Designing a minibinder against a bacterial acyl dehydratase

The target is a bacterial acyl dehydratase with this sequence: MLDASAVGHASTPVEAAVEPGRLRAFLDAIGETSPVYRDPAAAAAAGFRGLPVPPTYLFCLEMMDAADPFELLGDLGIDLSTILHGEQSFAYHAPAVVGDRLRFASRVVSVTEKKGGALVLVGVETAVTTDAGLPIADCARTIVVRNGRPR

The starting binder has this sequence: DDDDDDDAGVTIDIKRPPGSDDLHIYTLTIRFKREDGEPLEVSKKELKKLKKKLLKQPFISEADANSIINFIERMAKSRLPELKESFFNLFFQ

Predicted structure:
């Protein structure tokens, strides 16, 4: 399972809504006080289609709202106790806003052995879109799996 | 910044498309150097250097930089299941 044949494997998309109360709590926690994130008139004047979210909110939303945030790894037979992140990238295309319904679609894009197979690096890409199809972000991550043996 | 690798376990790269005037369009790449597949301790010195690099970008607010630095620290030191709880506690403490 954990070899190049895993490339292309996709998990069930995660769906999450941008809810105003949860966004407000996040903004308070990070100390973000700009009216753009809190006042619809200020957001509209700045050219946003609604109250925008800060950049790291998408990762938090996906992690919290997934029915099983580890589905992809479980499908690959990966022991979660053996994993860490190696690389994380966020390509932002447009702000998500309050009221959006977001879809997070993840797939395996690479499997690479390191240190004679003692480490396996699994590349995963996630496309984030609204339910209307607006591209919000493309995320990529490398998951480091310790003691993954090739066959 | 010749002394940025003293305690370096994390690096960042920030790119914008050429010619774009939309400040919300950019790519942030975070790399965690893992020599043995173990969690990383990121020093306060390194976090300050990463924050300074973020703030050099005119399109990143101080609050967004703080949020990104918080994310980096949590990602570096946590395994994936611990990471979910770590972010959950951010909202519910």
């Amino acid at each position: 399972m954990l070899d190049a044949s895993a490339v292309g494997h996709a998990s069930t998309p995660v769906e999450a809504a941008v809810e105003p109360g949860r966004l407000r709590a996040f903004l308070d926690a990070i100390g973000e006080t700009s009216p753009v994130y809190r006042d619809p008139a200020a957001a509209a004047a700045a050219g946003f289609r609604g109250l925008p979210v800060p950049p790291t909110y998408l990762f938090c939303l996906e992690m919290m709202d997934a029915a099983d945030p580890f589905e992809l790894l479980g499908d690959l037979g990966i022991d979660l106790s053996t994993i860490l992140h190696g690389e994380q990238s966020f390509a932002y295309h447009a702000p998500a806003v309050v009221g959006d319904r977001l879809r997070f679609a993840s797939r395996v894009v690479s499997v690479t052995e390191k240190k004679g197979g003692a480490l396996v690096l699994v590349g995963v890409e996630t496309a984030v879109t609204t339910d209307a199809g607006l591209p919000i972000a493309d995320c990529a991550r490398t998951i480091v799996v310790r003691n993954g043996r090739p066959r | 910044d010749d002394d940025d690798d003293d305690d370096a376990g994390v690096t960042i790269d920030i790119k914008r498309p050429p010619g774009s005037d939309d400040l919300h369009i950019y790519t942030l790449t975070i790399r965690f150097k893992r020599e043995d597949g173990e969690p990383l301790e990121v020093s306060k010195k390194e976090l300050k250097k990463l924050k300074k690099k973020l703030l050099k970008q005119p399109f990143i607010s101080e609050a967004d930089a703080n949020s990104i630095i918080n994310f980096i620290e949590r990602m570096a030191k946590s395994r994936l299941p611990e990471l979910k709880e770590s972010f959950f506690n951010l909202f519910f403490q």

All structures and binding outcomes described here come from computation, and none has been measured.

Round 1 applies Met75Leu + Arg79Pro + Pro81Gly to the starting binder, the current lead, and the modelled interaction stays about as strong. In helix 2, Leu75 keeps methionine's contact with target His85 but trades target Phe59 for Gln88. Loop residue Pro79 removes a positive charge near target Arg146 but gives up packing on Leu84, and Gly81 only grazes target Leu80. Gains and losses may cancel. Mutations carry forward only when they improve the prediction, so these are dropped.

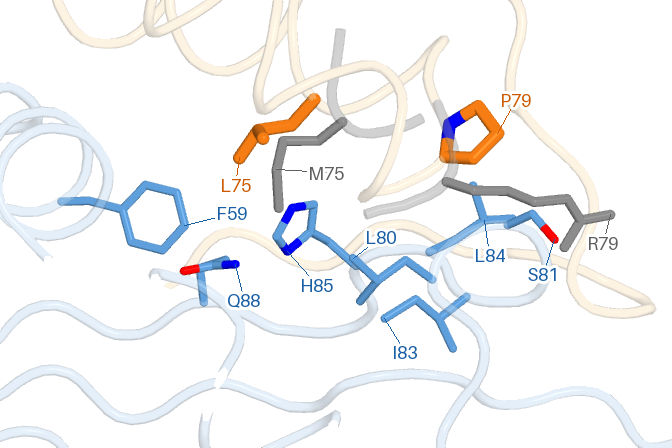
Arg79Pro and Met75Leu are shown near target Phe59, Leu84 and His85, with old side chains gray, new ones orange and target residues blue. Only one of the repeated predictions is pictured each time, with dashes for its possible hydrogen bonds; some don't hold up in repeat predictions, and the text doesn't count them.

Round 2, Asp64Phe + Arg79Val + Phe87Ile, leaves the modelled strength essentially unchanged. Charge repulsions near target Glu32 and Arg146 disappear, but so does the old side chains' packing on Pro55 and Leu84. In helix 3, Ile87 meets target Met63 instead of Phe59 and Cys60. Lost packing may offset the electrostatic relief.

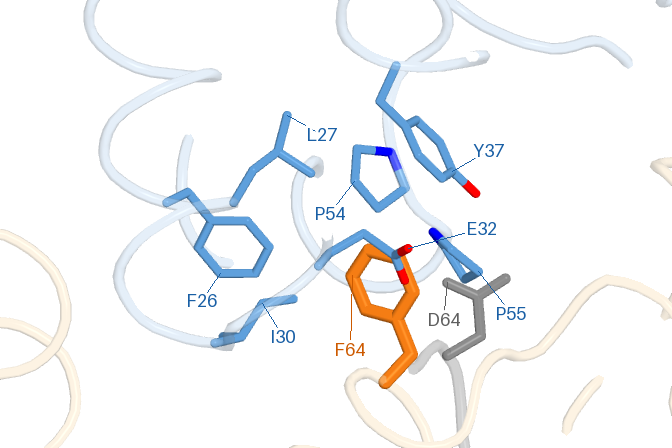
Asp64Phe is shown near target Glu32, Tyr37 and Pro55.

Round 3 tries Thr29His + Arg34Asn + Phe87Met, with little effect on the modelled interaction. His29, on strand 2, hydrogen-bonds to target Glu87 where threonine only packed. Loop residue Asn34 preserves arginine's bond to the target His85 backbone, suggesting that this bond needs no charge. Met87 retains target Cys60 but loses Phe59.

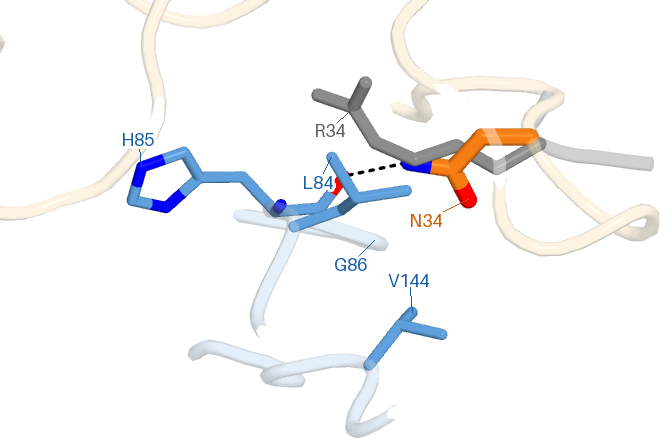
Arg34Asn is shown beside target Leu84 and His85.

In round 4, Ile25Arg + Ile30Leu + Phe92Asn, the modelled interaction holds level. Arg25 rests against target His93, which isoleucine only brushed, while Asn92 gives up a marginal contact with target Met64. Leu30 keeps the strand's hydrogen bond to target Gln88, as a bond between backbones can survive a change of side chain.

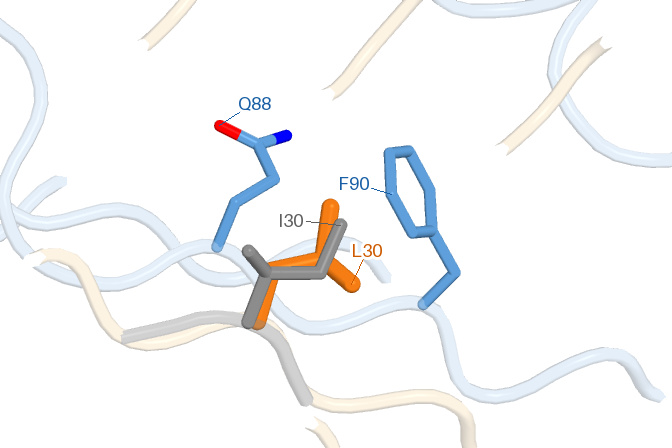
Ile30Leu is shown with target Gln88 and Phe90.

Round 5 combines Met75Leu + Pro81Gly + Phe88Arg, and the modelled strength hardly moves. Leu75 again holds target His85 without Phe59, and Gly81 again loosens the contact with target Leu80. In helix 3, Arg88 lies against target Met64 as phenylalanine did, perhaps using the nonpolar stem of its side chain.

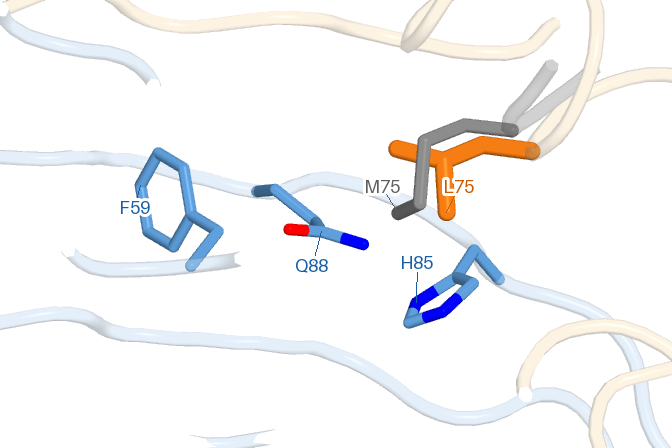
Met75Leu is shown among target Phe59, His85 and Gln88.

Round 6 tests Ile25Lys alone, and the modelled interaction is much the same. Like arginine before it, lysine reaches from the binder loop to target His93. That added contact appears to be worth little here.

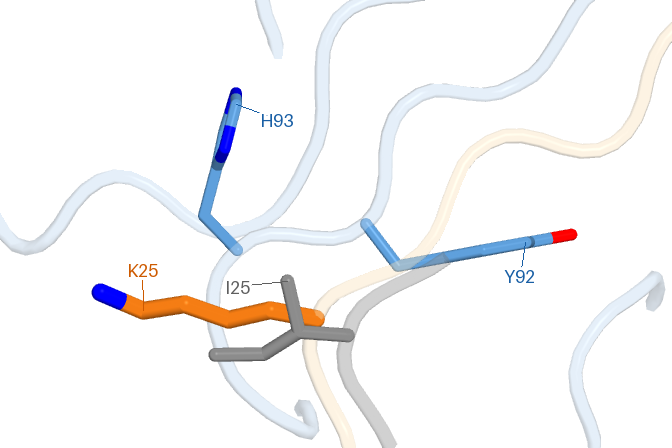
Ile25Lys is shown beside target Tyr92 and His93.

Round 7, Lys45Glu + Lys48Glu + Lys84Gln, makes no appreciable difference to the modelled interaction. Both charge reversals lie in helix 1, at positions with no stable target contact before or after. In helix 3, Gln84 stays against target Met63 and exchanges Pro69 for Phe70, so lysine's charge seems dispensable there.

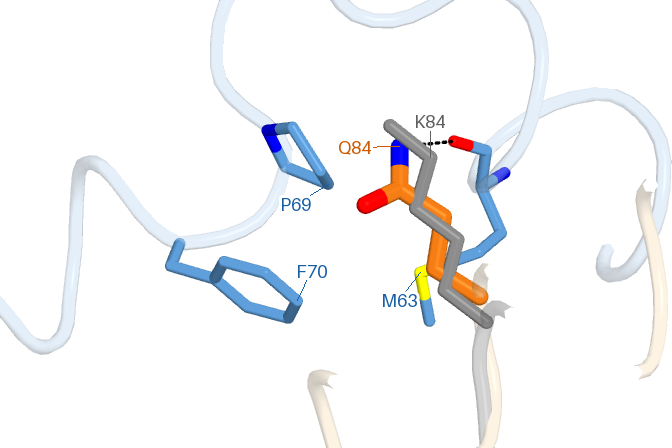
Lys84Gln is shown with target Met63, Pro69 and Phe70.

Round 8 introduces Tyr26Leu + Arg31Asn + Leu83Gln, and the modelled strength remains comparable. On strand 2, Leu26 preserves both the backbone bond and the packing with target Tyr92. Asn31 loses the salt bridge to target Glu87, and Gln83 leaves target Phe59. New hydrogen bonds elsewhere, including binder Thr29 to target Ser89, may compensate.

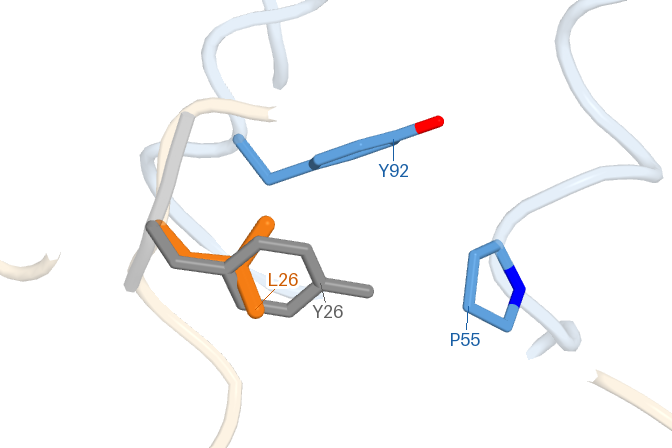
Tyr26Leu is shown with target Pro55 and Tyr92.

Round 9 brings His24Leu + Tyr26Leu + Met75Thr, and the modelled interaction is about even with the current lead's. Loop residue Leu24 keeps target Phe48 but loses Pro95, Leu26 still pairs with target Tyr92, and Thr75 keeps target His85 without Phe59. These positions apparently tolerate some variety.

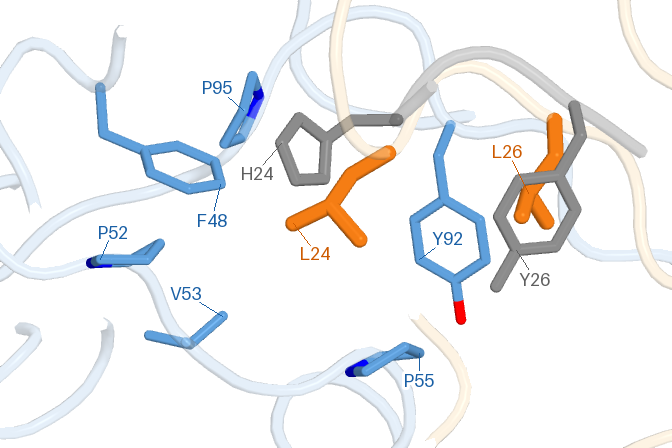
His24Leu and Tyr26Leu are shown near target Phe48, Tyr92 and Pro95.

Round 10 tries His24Ile + Gly37Trp + Ile68Ser, and the modelled interaction gets far weaker. The binder cannot be placed reliably, so there are no new contacts to interpret. Gly37 lies in a loop skirting target Leu84 and Arg146, where tryptophan might clash or disfavor a turn that glycine allows. Ser68 might destabilize helix 2, and Ile24 might disturb packing on target Phe48 and Pro95. No single mutation can be blamed.

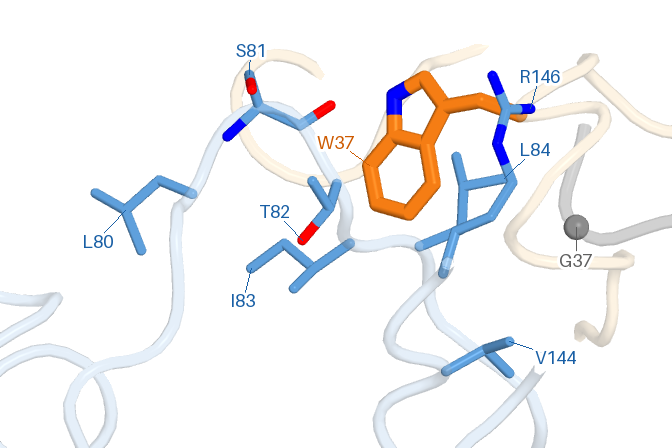
Gly37Trp is overlaid on the earlier design's pose near target Leu84, Val144 and Arg146.

Round 11, Phe32Leu + Asp64Gly + Ile68Thr, leaves the modelled strength near that of the current lead, still the starting binder. Leu32 packs against target His85 and Gly86 but loses the backbone bond to Gly86. Gly64 sheds both the repulsion with target Glu32 and the packing on Pro55. Thr68, like isoleucine, only skims target Thr56, so some polarity at this position seems tolerable.

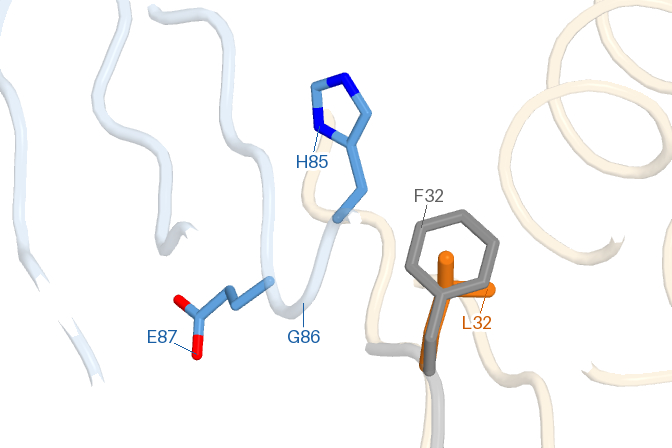
Phe32Leu is shown along target His85, Gly86 and Glu87.

Round 12 tests Leu80Val, with no real shift in the modelled interaction. This helix 3 residue still sits against target Phe70, Ile83 and His85 and adds a backbone bond to Ile83. Elsewhere, binder Phe32 loses its backbone bond and binder Phe71 loses some packing, which may balance the gain.

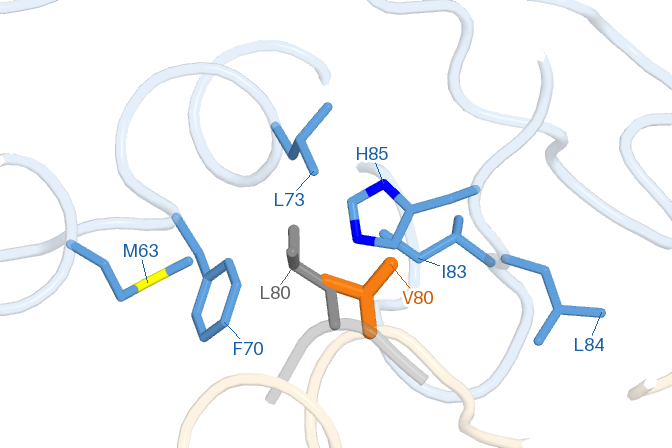
Binder mutation Leu80Val is shown among target Phe70, Ile83 and His85.

Round 13 tests Ser67Val, and the modelled interaction gets far stronger. In helix 2, serine touched target Ile30 and hydrogen-bonded to Thr56. Valine gives up that bond and nestles among target Phe26, Ile30 and Pro54. The likely reason for the gain is that this nonpolar patch suits a branched hydrocarbon better than a hydroxyl, which is costly to remove from water. A new hydrogen bond from binder Asn66 to target Glu32 and a backbone bond from binder Leu80 to target Ile83 may also help. This variant becomes the current lead.

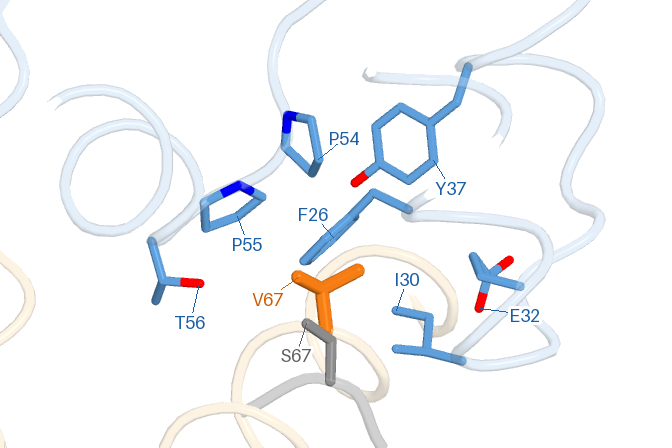
Ser67Val is shown among target Phe26, Ile30, Pro54 and Thr56.

Round 14 adds Glu38Met + Phe88Ile + Phe91Ile to the Val67 design, and the modelled strength is about unchanged. Met38 forfeits the loop's salt bridge to target Arg146, and Ile88 scarcely reaches target Met64. Ile91 keeps target Phe26 and Met64 but loses Arg22, Tyr57 and Cys60. Binder Phe92 now meets target Met64, though the contacts do not fully explain why the losses cost so little.

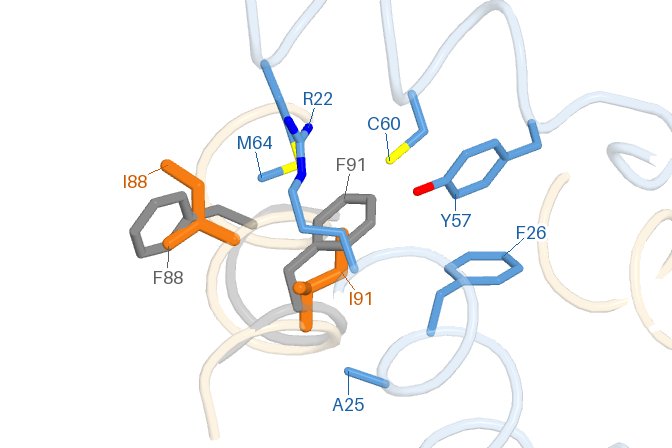
Phe91Ile and Phe88Ile are shown near target Phe26, Tyr57 and Met64.

Round 15 adds Ile25Lys + Glu35Pro + Met75Leu to the same lead, and the modelled interaction gets stronger. Local contacts offer little explanation: Lys25 retains target His93, Leu75 retains target Phe59 and His85, and Pro35 only brushes target Lys115. Proline may stiffen its loop, and binder Leu83 gains packing on target Met63. Ile25Lys and Met75Leu appeared earlier without benefit, but those designs lacked Val67, so Glu35Pro cannot take sole credit. All three pass into the current lead.

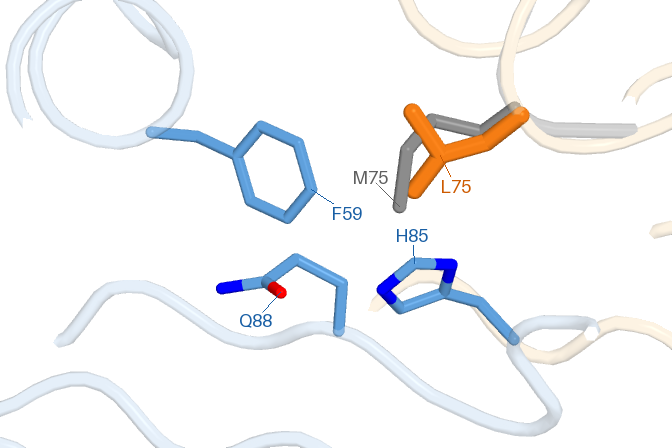
Met75Leu is shown beside target Phe59, His85 and Gln88.

Round 16 tests Lys84Pro, and the modelled interaction gets weaker. Proline keeps target Met63 and adds Phe70, the same partners glutamine had without penalty in round 7. The cause may therefore lie in the backbone, since proline lacks an amide hydrogen and could distort helix 3. The mutation is dropped.

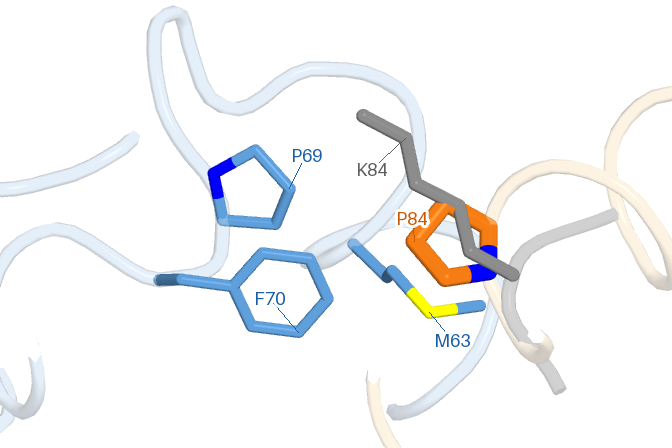
Lys84Pro is shown near target Met63, Pro69 and Phe70.

The best design comes from round 15 and carries Ile25Lys + Glu35Pro + Ser67Val + Met75Leu. Its interface is predicted with confidence, and its modelled interaction is far stronger than the starting binder's.

Its sequence is: DDDDDDDAGVTIDIKRPPGSDDLHKYTLTIRFKRPDGEPLEVSKKELKKLKKKLLKQPFISEADANVIINFIERLAKSRLPELKESFFNLFFQ

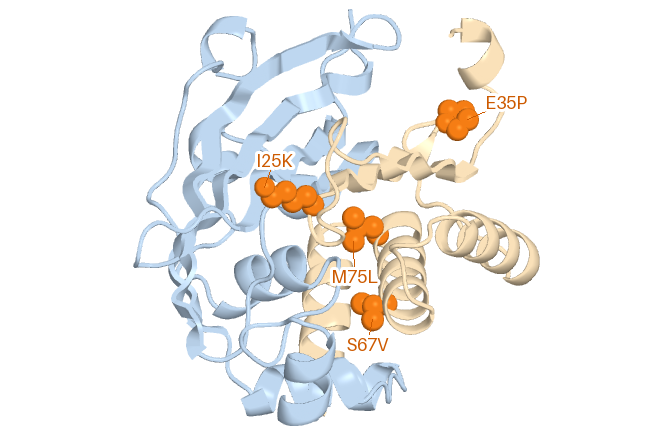
The whole final complex shows the target in pale blue, the binder in pale orange and the side chains that differ from the start as orange spheres.

Against this target, the predictions favor a binder strand whose positions 26, 28, 30 and 32 pair through the backbone with target Tyr92, Phe90, Gln88 and Gly86. Several side chains along this strand can vary. The clearest preference is for a compact nonpolar residue, valine, at binder position 67, facing target Phe26, Ile30 and Pro54.

Around it, the favored design presents a hydrophobic surface: binder Phe71, Leu75, Leu83 and Phe87 against target Phe59, binder Leu80 against target Phe70 and Ile83, and binder Leu90 and Phe91 against target Phe26. Several of these accept substitutions, while binder Lys25, Pro35 and Leu75 are favored as a set alongside Val67. Charge appears less influential, since variants that remove salt bridges or repulsions come out about level. The predictions argue against proline at binder position 84 and against the combination His24Ile + Gly37Trp + Ile68Ser.